Designing a minibinder against a YCII-related protein

A methionine sits on a loop of the target, at a site that mixes oily side chains with charged ones. The target is a YCII-related domain-containing protein from Bacillota, and the binder is a helical protein of 90 residues. Every structure here is a prediction, and every change in binding is a computer's estimate rather than a measurement.

The target sequence: MKKFIVQLSNKQRELMTEALITGHVTYLKRLKREGVLSFCGPCVDGTAFMMIQAASLKEAKDYVENDPFSKVDYYIDRKIVEIEEANEENNFLMADVLNSLRQKSK

The starting binder: NAYEKLYGMMEDLSEEEKKQFVKYVFALILEEDDFKEFREKIKDVKNLEELIELVEDFIEELEKEGSVSESVIRIMKSLLKILEEIEEEQ

Predicted complex (target, then binder):
């Protein structure tokens, strides 16, 4: 499984309805239950962010486009990009650099 | 209907979860300049009665200022009505 950053922008606040709220929340709950959604939320600059897991960019795009928000263009601009997670377990992606430095210092 | 589905979704939430849900919806539909004071004030809300009072006062303030559209106000009032109906059933 690969990880993708989803950046949502240019929101159309006037499109919000009770049905859209319930549809979006229900969809997010499904994605969370299925292990697709890691976290998401509205950003203070008026954009929104999602971290999702999918087998491919195409599948990630399908998850985003099936959101009720996407179907009405609540966020008109939807950017999806694959990310490689840096964390303590992979030494913030420094493991290969550290191994290379150790080998050179023989 | 959509209202009844939203009511059912909110009714199942704890008081803290209702607070976070209202905060989430308002963050989606408001600009930061309109929302930021609400984000701070909601931190002090301890129960459903206080949440209702804060939301009611906030909507009234936004209506007076005229800073948000009628469609946004309608959604905010829909949430307020749901919270009031839930309180009445307690």
């Amino acid at each position: 499984m690969k990880k993708f950053i989803v950046q949502l922008s240019n929101k159309q606040r006037e499109l919000m309805t009770e049905a859209l709220i319930t549809g979006h929340v229900t969809y997010l709950k499904r994605l969370k239950r299925e292990g697709v959604l890691s976290f998401c939320g509205p950003c203070v600059d008026g954009t929104a962010f999602m971290m999702i897991q999918a087998a491919s960019l195409k599948e990630a795009k399908d998850y985003v486009e099936n959101d009720p928000f996407s179907k009405v263009d609540y966020y008109i601009d939807r950017k999806i990009v694959e990310i490689e997670e840096a964390n303590e377990e992979n030494n913030f992606l420094m493991a290969d650099v550290l191994n290379s430095l150790r080998q050179k210092s023989k | 209907n959509a209202y009844e589905k939203l009511y059912g979704m909110m009714e199942d939430l704890s008081e803290e979860e209702k607070k976070q849900f209202v905060k989430y919806v308002f963050a989606l539909i408001l600009e930061e300049d309109d929302f930021k004071e609400f984000r701070e004030k909601i931190k002090d809300v301890k129960n459903l009665e206080e949440l209702i009072e804060l939301v009611e006062d906030f909507i009234e303030e936004l209506e007076k200022e005229g800073s948000v559209s009628e469609s946004v106000i309608r959604i905010m009032k829909s949430l307020l009505k749901i919270l009031e109906e839930i309180e009445e059933e307690q």

Each design makes substitutions in the incumbent, the best binder so far, and is compared with it.

What does V72R+I75N do in the binder's fifth helix? V72 grazes the target's R13 and E14, while I75 rests on its M16 and T17. The design is a much poorer predicted binder, with no reliable docking. Putting arginine near arginine could be costly, as could losing an oily contact.

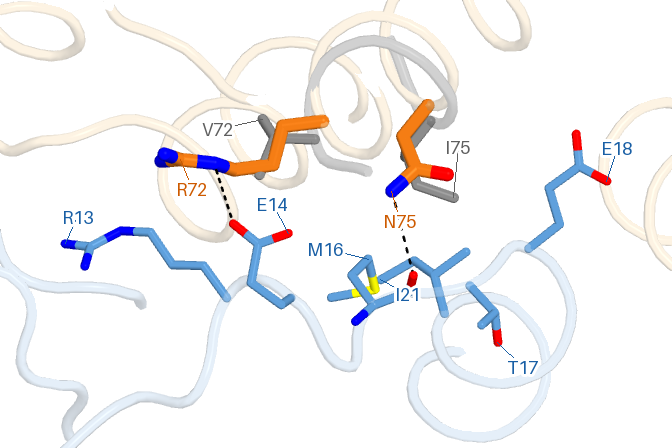
V72R+I75N near the target's R13, E14, M16 and T17, with old side chains gray, new ones orange and target residues blue. Only one of the repeated predictions is pictured each time, with dashes for its possible hydrogen bonds; only those that persist from model to model count as bonds in the text.

How does A2G+L30W fare? The binder's A2 lies against the target's E18 and A19, and L30 makes a backbone hydrogen bond to the target's K11. The result is a far poorer predicted binder that finds no convincing placement. Glycine may loosen the first helix, or tryptophan may crowd the loop.

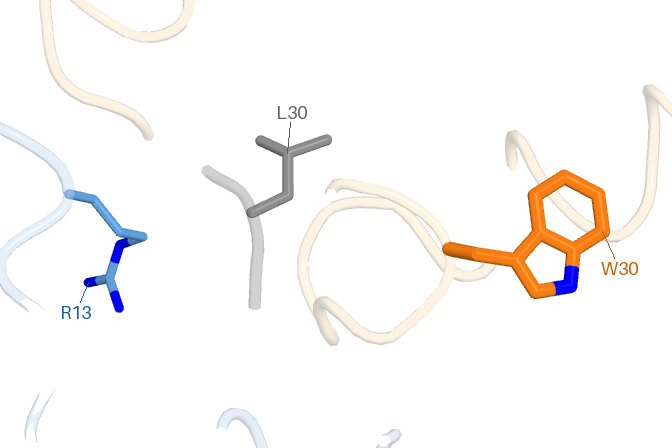
L30W beside the target's R13, overlaid on the earlier pose.

What about M9D+L28I? The binder's M9 covers the target's T22 and V25. Its L28 touches the target's M16 and F69, with backbone hydrogen bonds to K11 and Y74. This is a much poorer predicted binder, and its position is uncertain. Aspartate brings charge to a largely nonpolar patch and isoleucine branches close to the backbone, so either could be responsible.

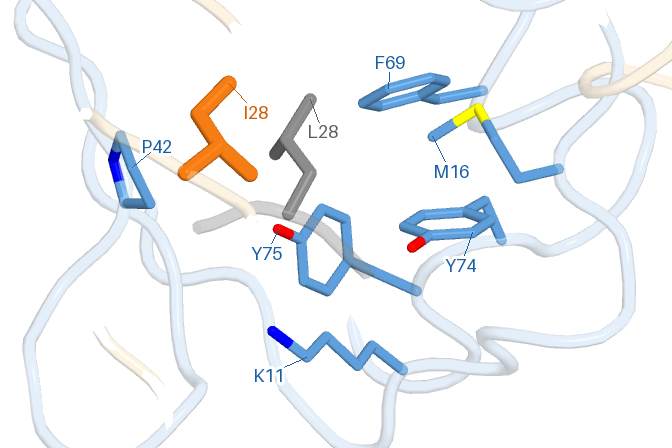
L28I overlaid on the earlier pose, among the target's K11, M16, F69 and Y74.

What follows from E84Q, at a fifth-helix position with no lasting target contact? A far poorer predicted binder emerges, without a trustworthy pose. The contacts do not explain this.

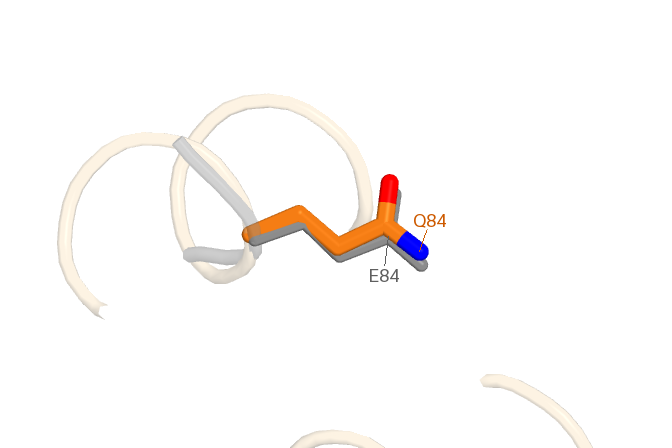
E84Q overlaid on the earlier pose, with no target residue close enough to show.

Where does Y24A+R39V lead? The binder's Y24 hydrogen-bonds to the target's H24 and leans on P42, while R39 skims the target's V44. It gives a much poorer predicted binder. Alanine hardly reaches P42, valine makes no stable contact, and the binder shifts, losing its R74 salt bridge to the target's E18. Removing the tyrosine is a plausible cause, though it is not tested alone.

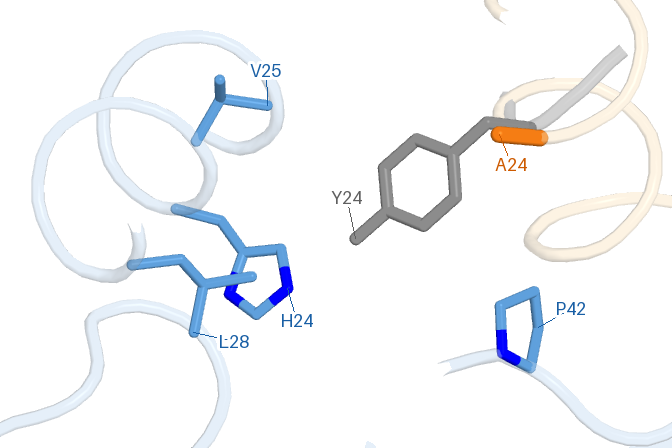
Y24A near the target's H24, V25, L28 and P42.

What happens with A2F+E32M? A2 meets the target's E18 and A19, and E32, in the third helix, meets its V44. The pair makes a far poorer predicted binder. The pose changes, with phenylalanine on the target's E18, I21 and T22 and methionine on its M16, E18 and I21. The new oily side chains may favor a different, less suitable arrangement.

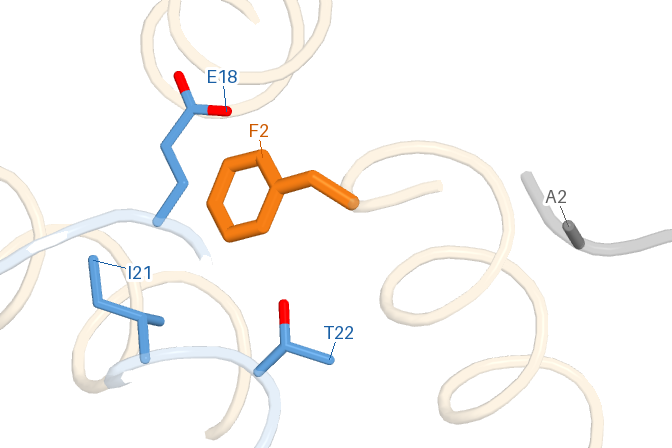
A2F by the target's E18, I21 and T22, with the old binder overlaid on the new pose.

How does V68E compare, given that this loop valine has no regular contact with the target? It is a much poorer predicted binder and cannot be placed with confidence. The contacts offer no reason, though the charge might disturb the binder's own fold.

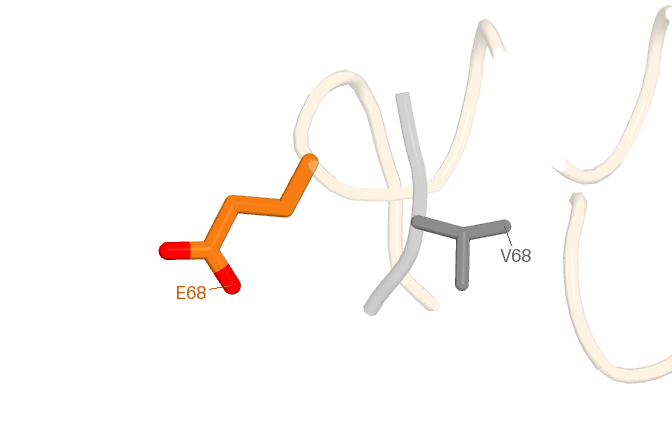
V68E overlaid on the earlier pose, with no target residue within drawing range.

What does E32P do to the glutamate lying against the target's V44? This design is a better predicted binder and becomes the incumbent. Proline rests on the target's D45, and the binder's L30 gains a backbone hydrogen bond to the target's R13, although its F21 loosens from I21. Proline often suits the start of a helix and may steady the preceding loop. It also removes a negative charge near D45.

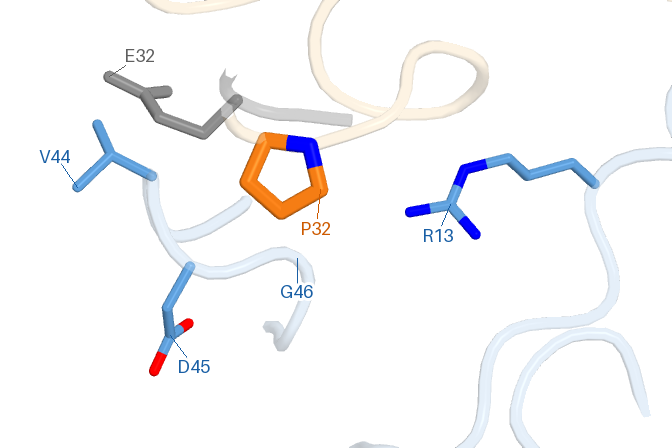
E32P beside the target's R13, V44, D45 and G46.

With P32 in place, what comes of I75F, where isoleucine touches the target's M16 and T17? It is about as good a predicted binder, so the incumbent stays. The ring also reaches the target's E18 and I21, but the binder's L30 swaps its backbone bond from the target's R13 to K11. There seems to be room for the ring without a net benefit.

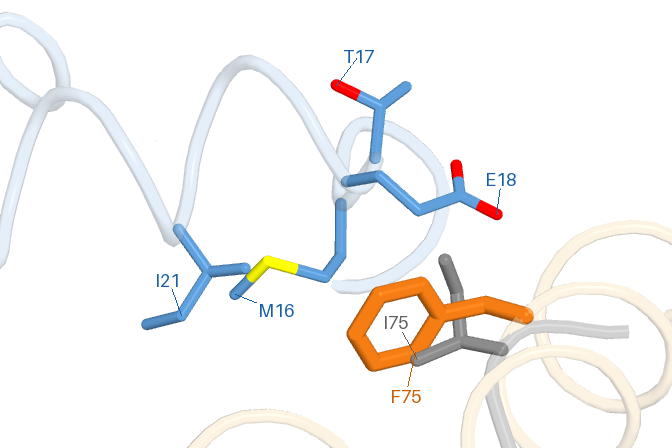
I75F against the target's M16, T17, E18 and I21.

What of F21N, at a second-helix residue that now only brushes the target's I21 and V25? We get a far poorer predicted binder. Asparagine keeps no consistent contact. Even a light touch from a large nonpolar ring may matter here, or the ring may support the binder's own helices.

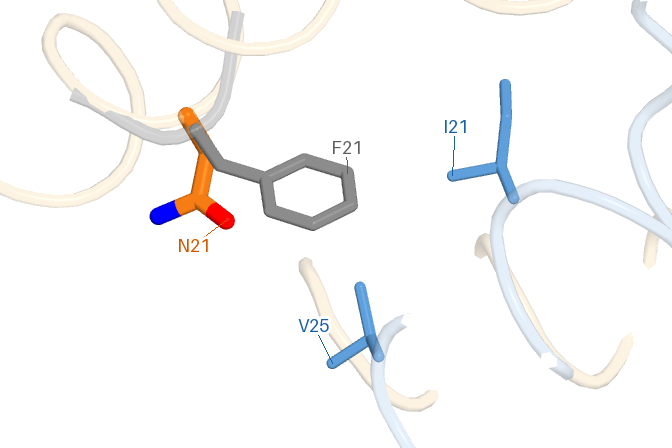
F21N opposite the target's I21 and V25.

How does I29W+F35R turn out? The binder's I29 touches the target's M16 and bonds through its backbone to R13, while F35 lies on the target's V44. The design is a much poorer predicted binder with no dependable pose. Extra bulk by M16 or a charge against valine could each account for it.

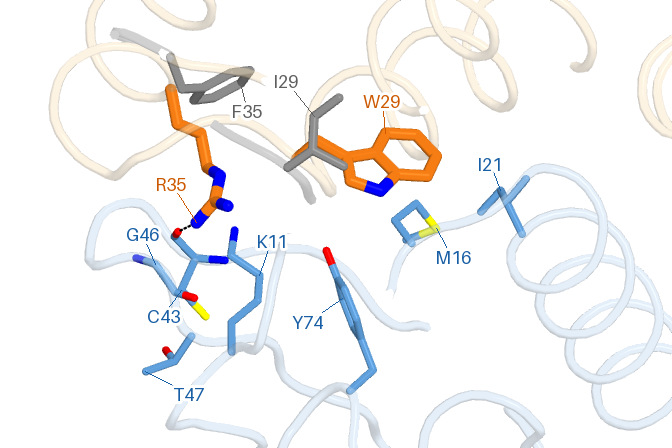
I29W+F35R, with target residues including K11, M16, C43 and G46.

And K5T+S78N? The binder's K5 contacts the target's T22, and S78 hydrogen-bonds to its E18. This one is a poorer predicted binder. Both contacts survive, but the binder's I29 loses its backbone bond to the target's R13. That loss may contribute, as may the lower helix propensity of the new residues.

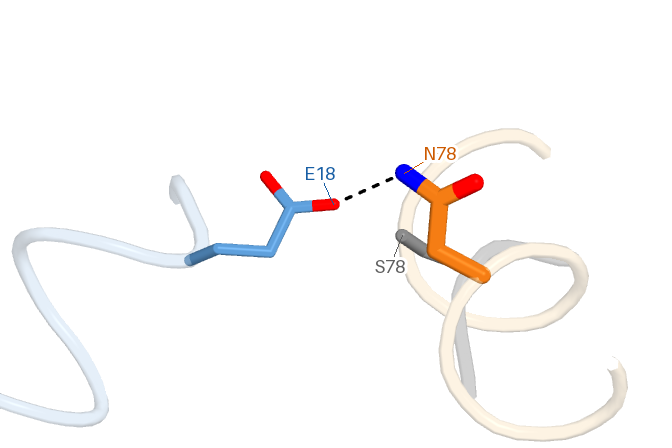
S78N next to the target's E18.

What does A27G+L28H do at the end of the second helix? Both residues bond through the backbone to the target's K11. A27 also touches the target's P42, while the binder's L28 touches M16 and F69 and bonds to Y74. The outcome is a better predicted binder, which takes over as incumbent. The backbone bonds persist, and histidine sits against the target's P42, F69 and Y75, adding a hydrogen bond to Y75. A polar ring appears to suit this aromatic pocket, and glycine may make room for it, but their contributions cannot be separated.

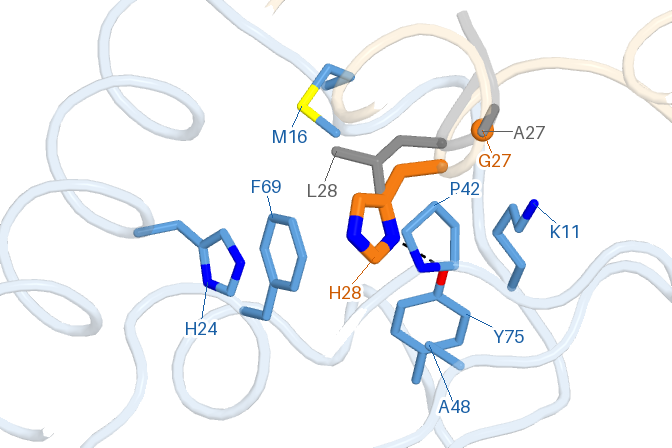
A27G+L28H among the target's K11, P42, F69 and Y75.

Starting from P32, G27 and H28, how does S69L fare, where a loop serine just reaches the target's E14? It is a poorer predicted binder. Leucine contacts the target's R13 and E14, while the binder's F21 loses I21. An oily side chain is probably ill matched to these charged neighbors.

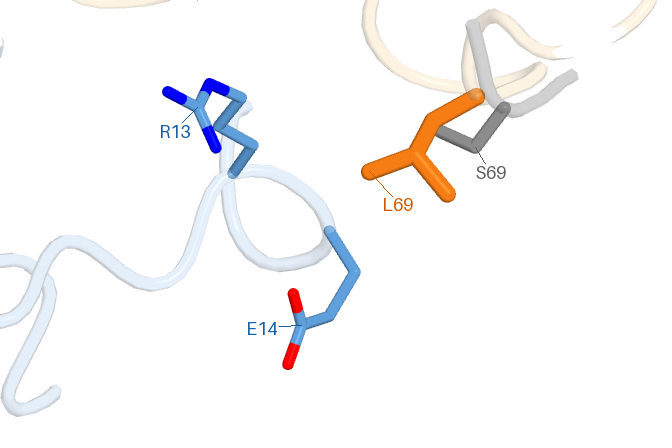
S69L beside the target's R13 and E14.

What about F21M, now that the ring rests on the target's I21 and V25? A poorer predicted binder results. Methionine keeps only V25, and the binder's L6 leaves the target's T22. Together with F21N, this suggests that nonpolar character helps and the ring's shape helps further.

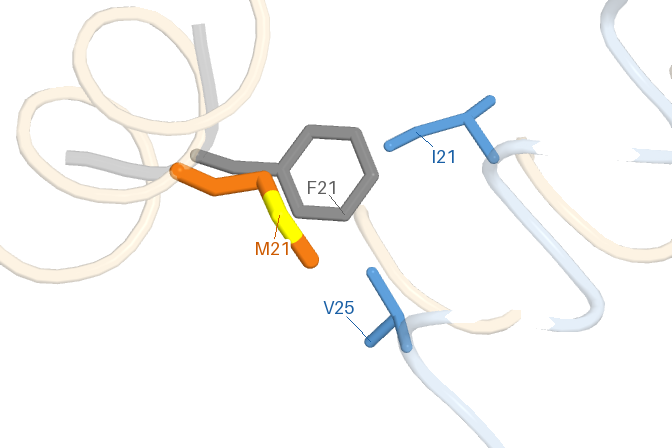
F21M facing the target's I21 and V25.

What does E31R+S69L bring? The binder's E31 lies against the target's R13, and S69 grazes its E14. The combination is a poorer predicted binder. Arginine scarcely touches R13, leucine again meets R13 and E14, and the binder's I29 loses its backbone bond. Like charges may repel, but S69L alone already carries a cost.

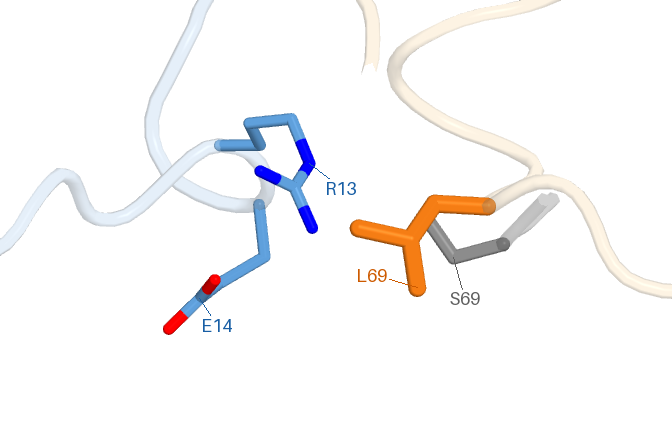
S69L, from the paired design, near the target's R13 and E14.

How does A2M+K5L compare? A2 sits on the target's E18 and A19, and K5 lightly touches its T22. It is a far poorer predicted binder. Methionine keeps alanine's contacts and leucine settles on T22, but the binder's L6 loses T22 and its F21 loses I21. The substitutions may nudge the first helix out of place.

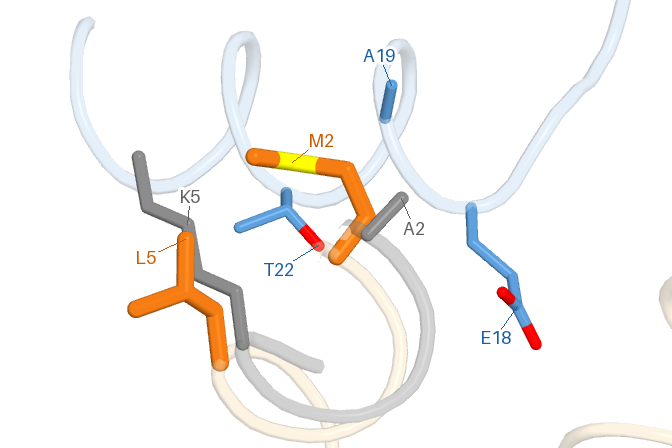
A2M+K5L alongside the target's E18, A19 and T22.

The best design overall carries A27G+L28H+E32P. It is a far better predicted binder than the start, with a confidently modelled interface.

Its sequence: NAYEKLYGMMEDLSEEEKKQFVKYVFGHILEPDDFKEFREKIKDVKNLEELIELVEDFIEELEKEGSVSESVIRIMKSLLKILEEIEEEQ

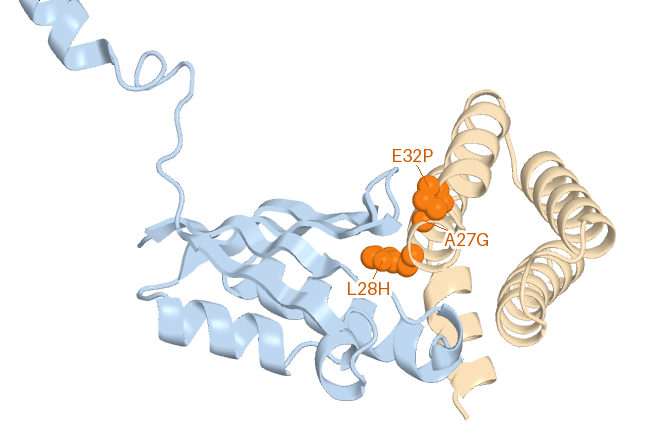
The final complex, with the target pale blue, the binder pale orange and the changed side chains as orange spheres.

What, then, does this target want? The predictions favor a binder whose residues 27 to 30 offer backbone hydrogen bonds to the target's K11, R13 and Y74. They favor glycine at 27 paired with histidine at 28, which reaches the target's P42, F69 and Y75, and proline at 32 beside its D45.

Around this center, the favored binder keeps nonpolar L6, M9, F21, V25 and I75 over the target's I21, T22 and V25, with I29 on its M16 and F35 on its V44. The binder's Y24 supplies a ring and a hydrogen bond to the target's H24, while R74 and S78 provide polar partners for the target's E18.

The predictions argue against replacing the ring at binder position 21 or putting leucine at 69. Changing A2 and adding polarity at oily contacts also fare badly, though the evidence comes largely from paired substitutions. Additional contacts do not guarantee better predicted binding, and even V68 and E84, away from the interface, are not free to change.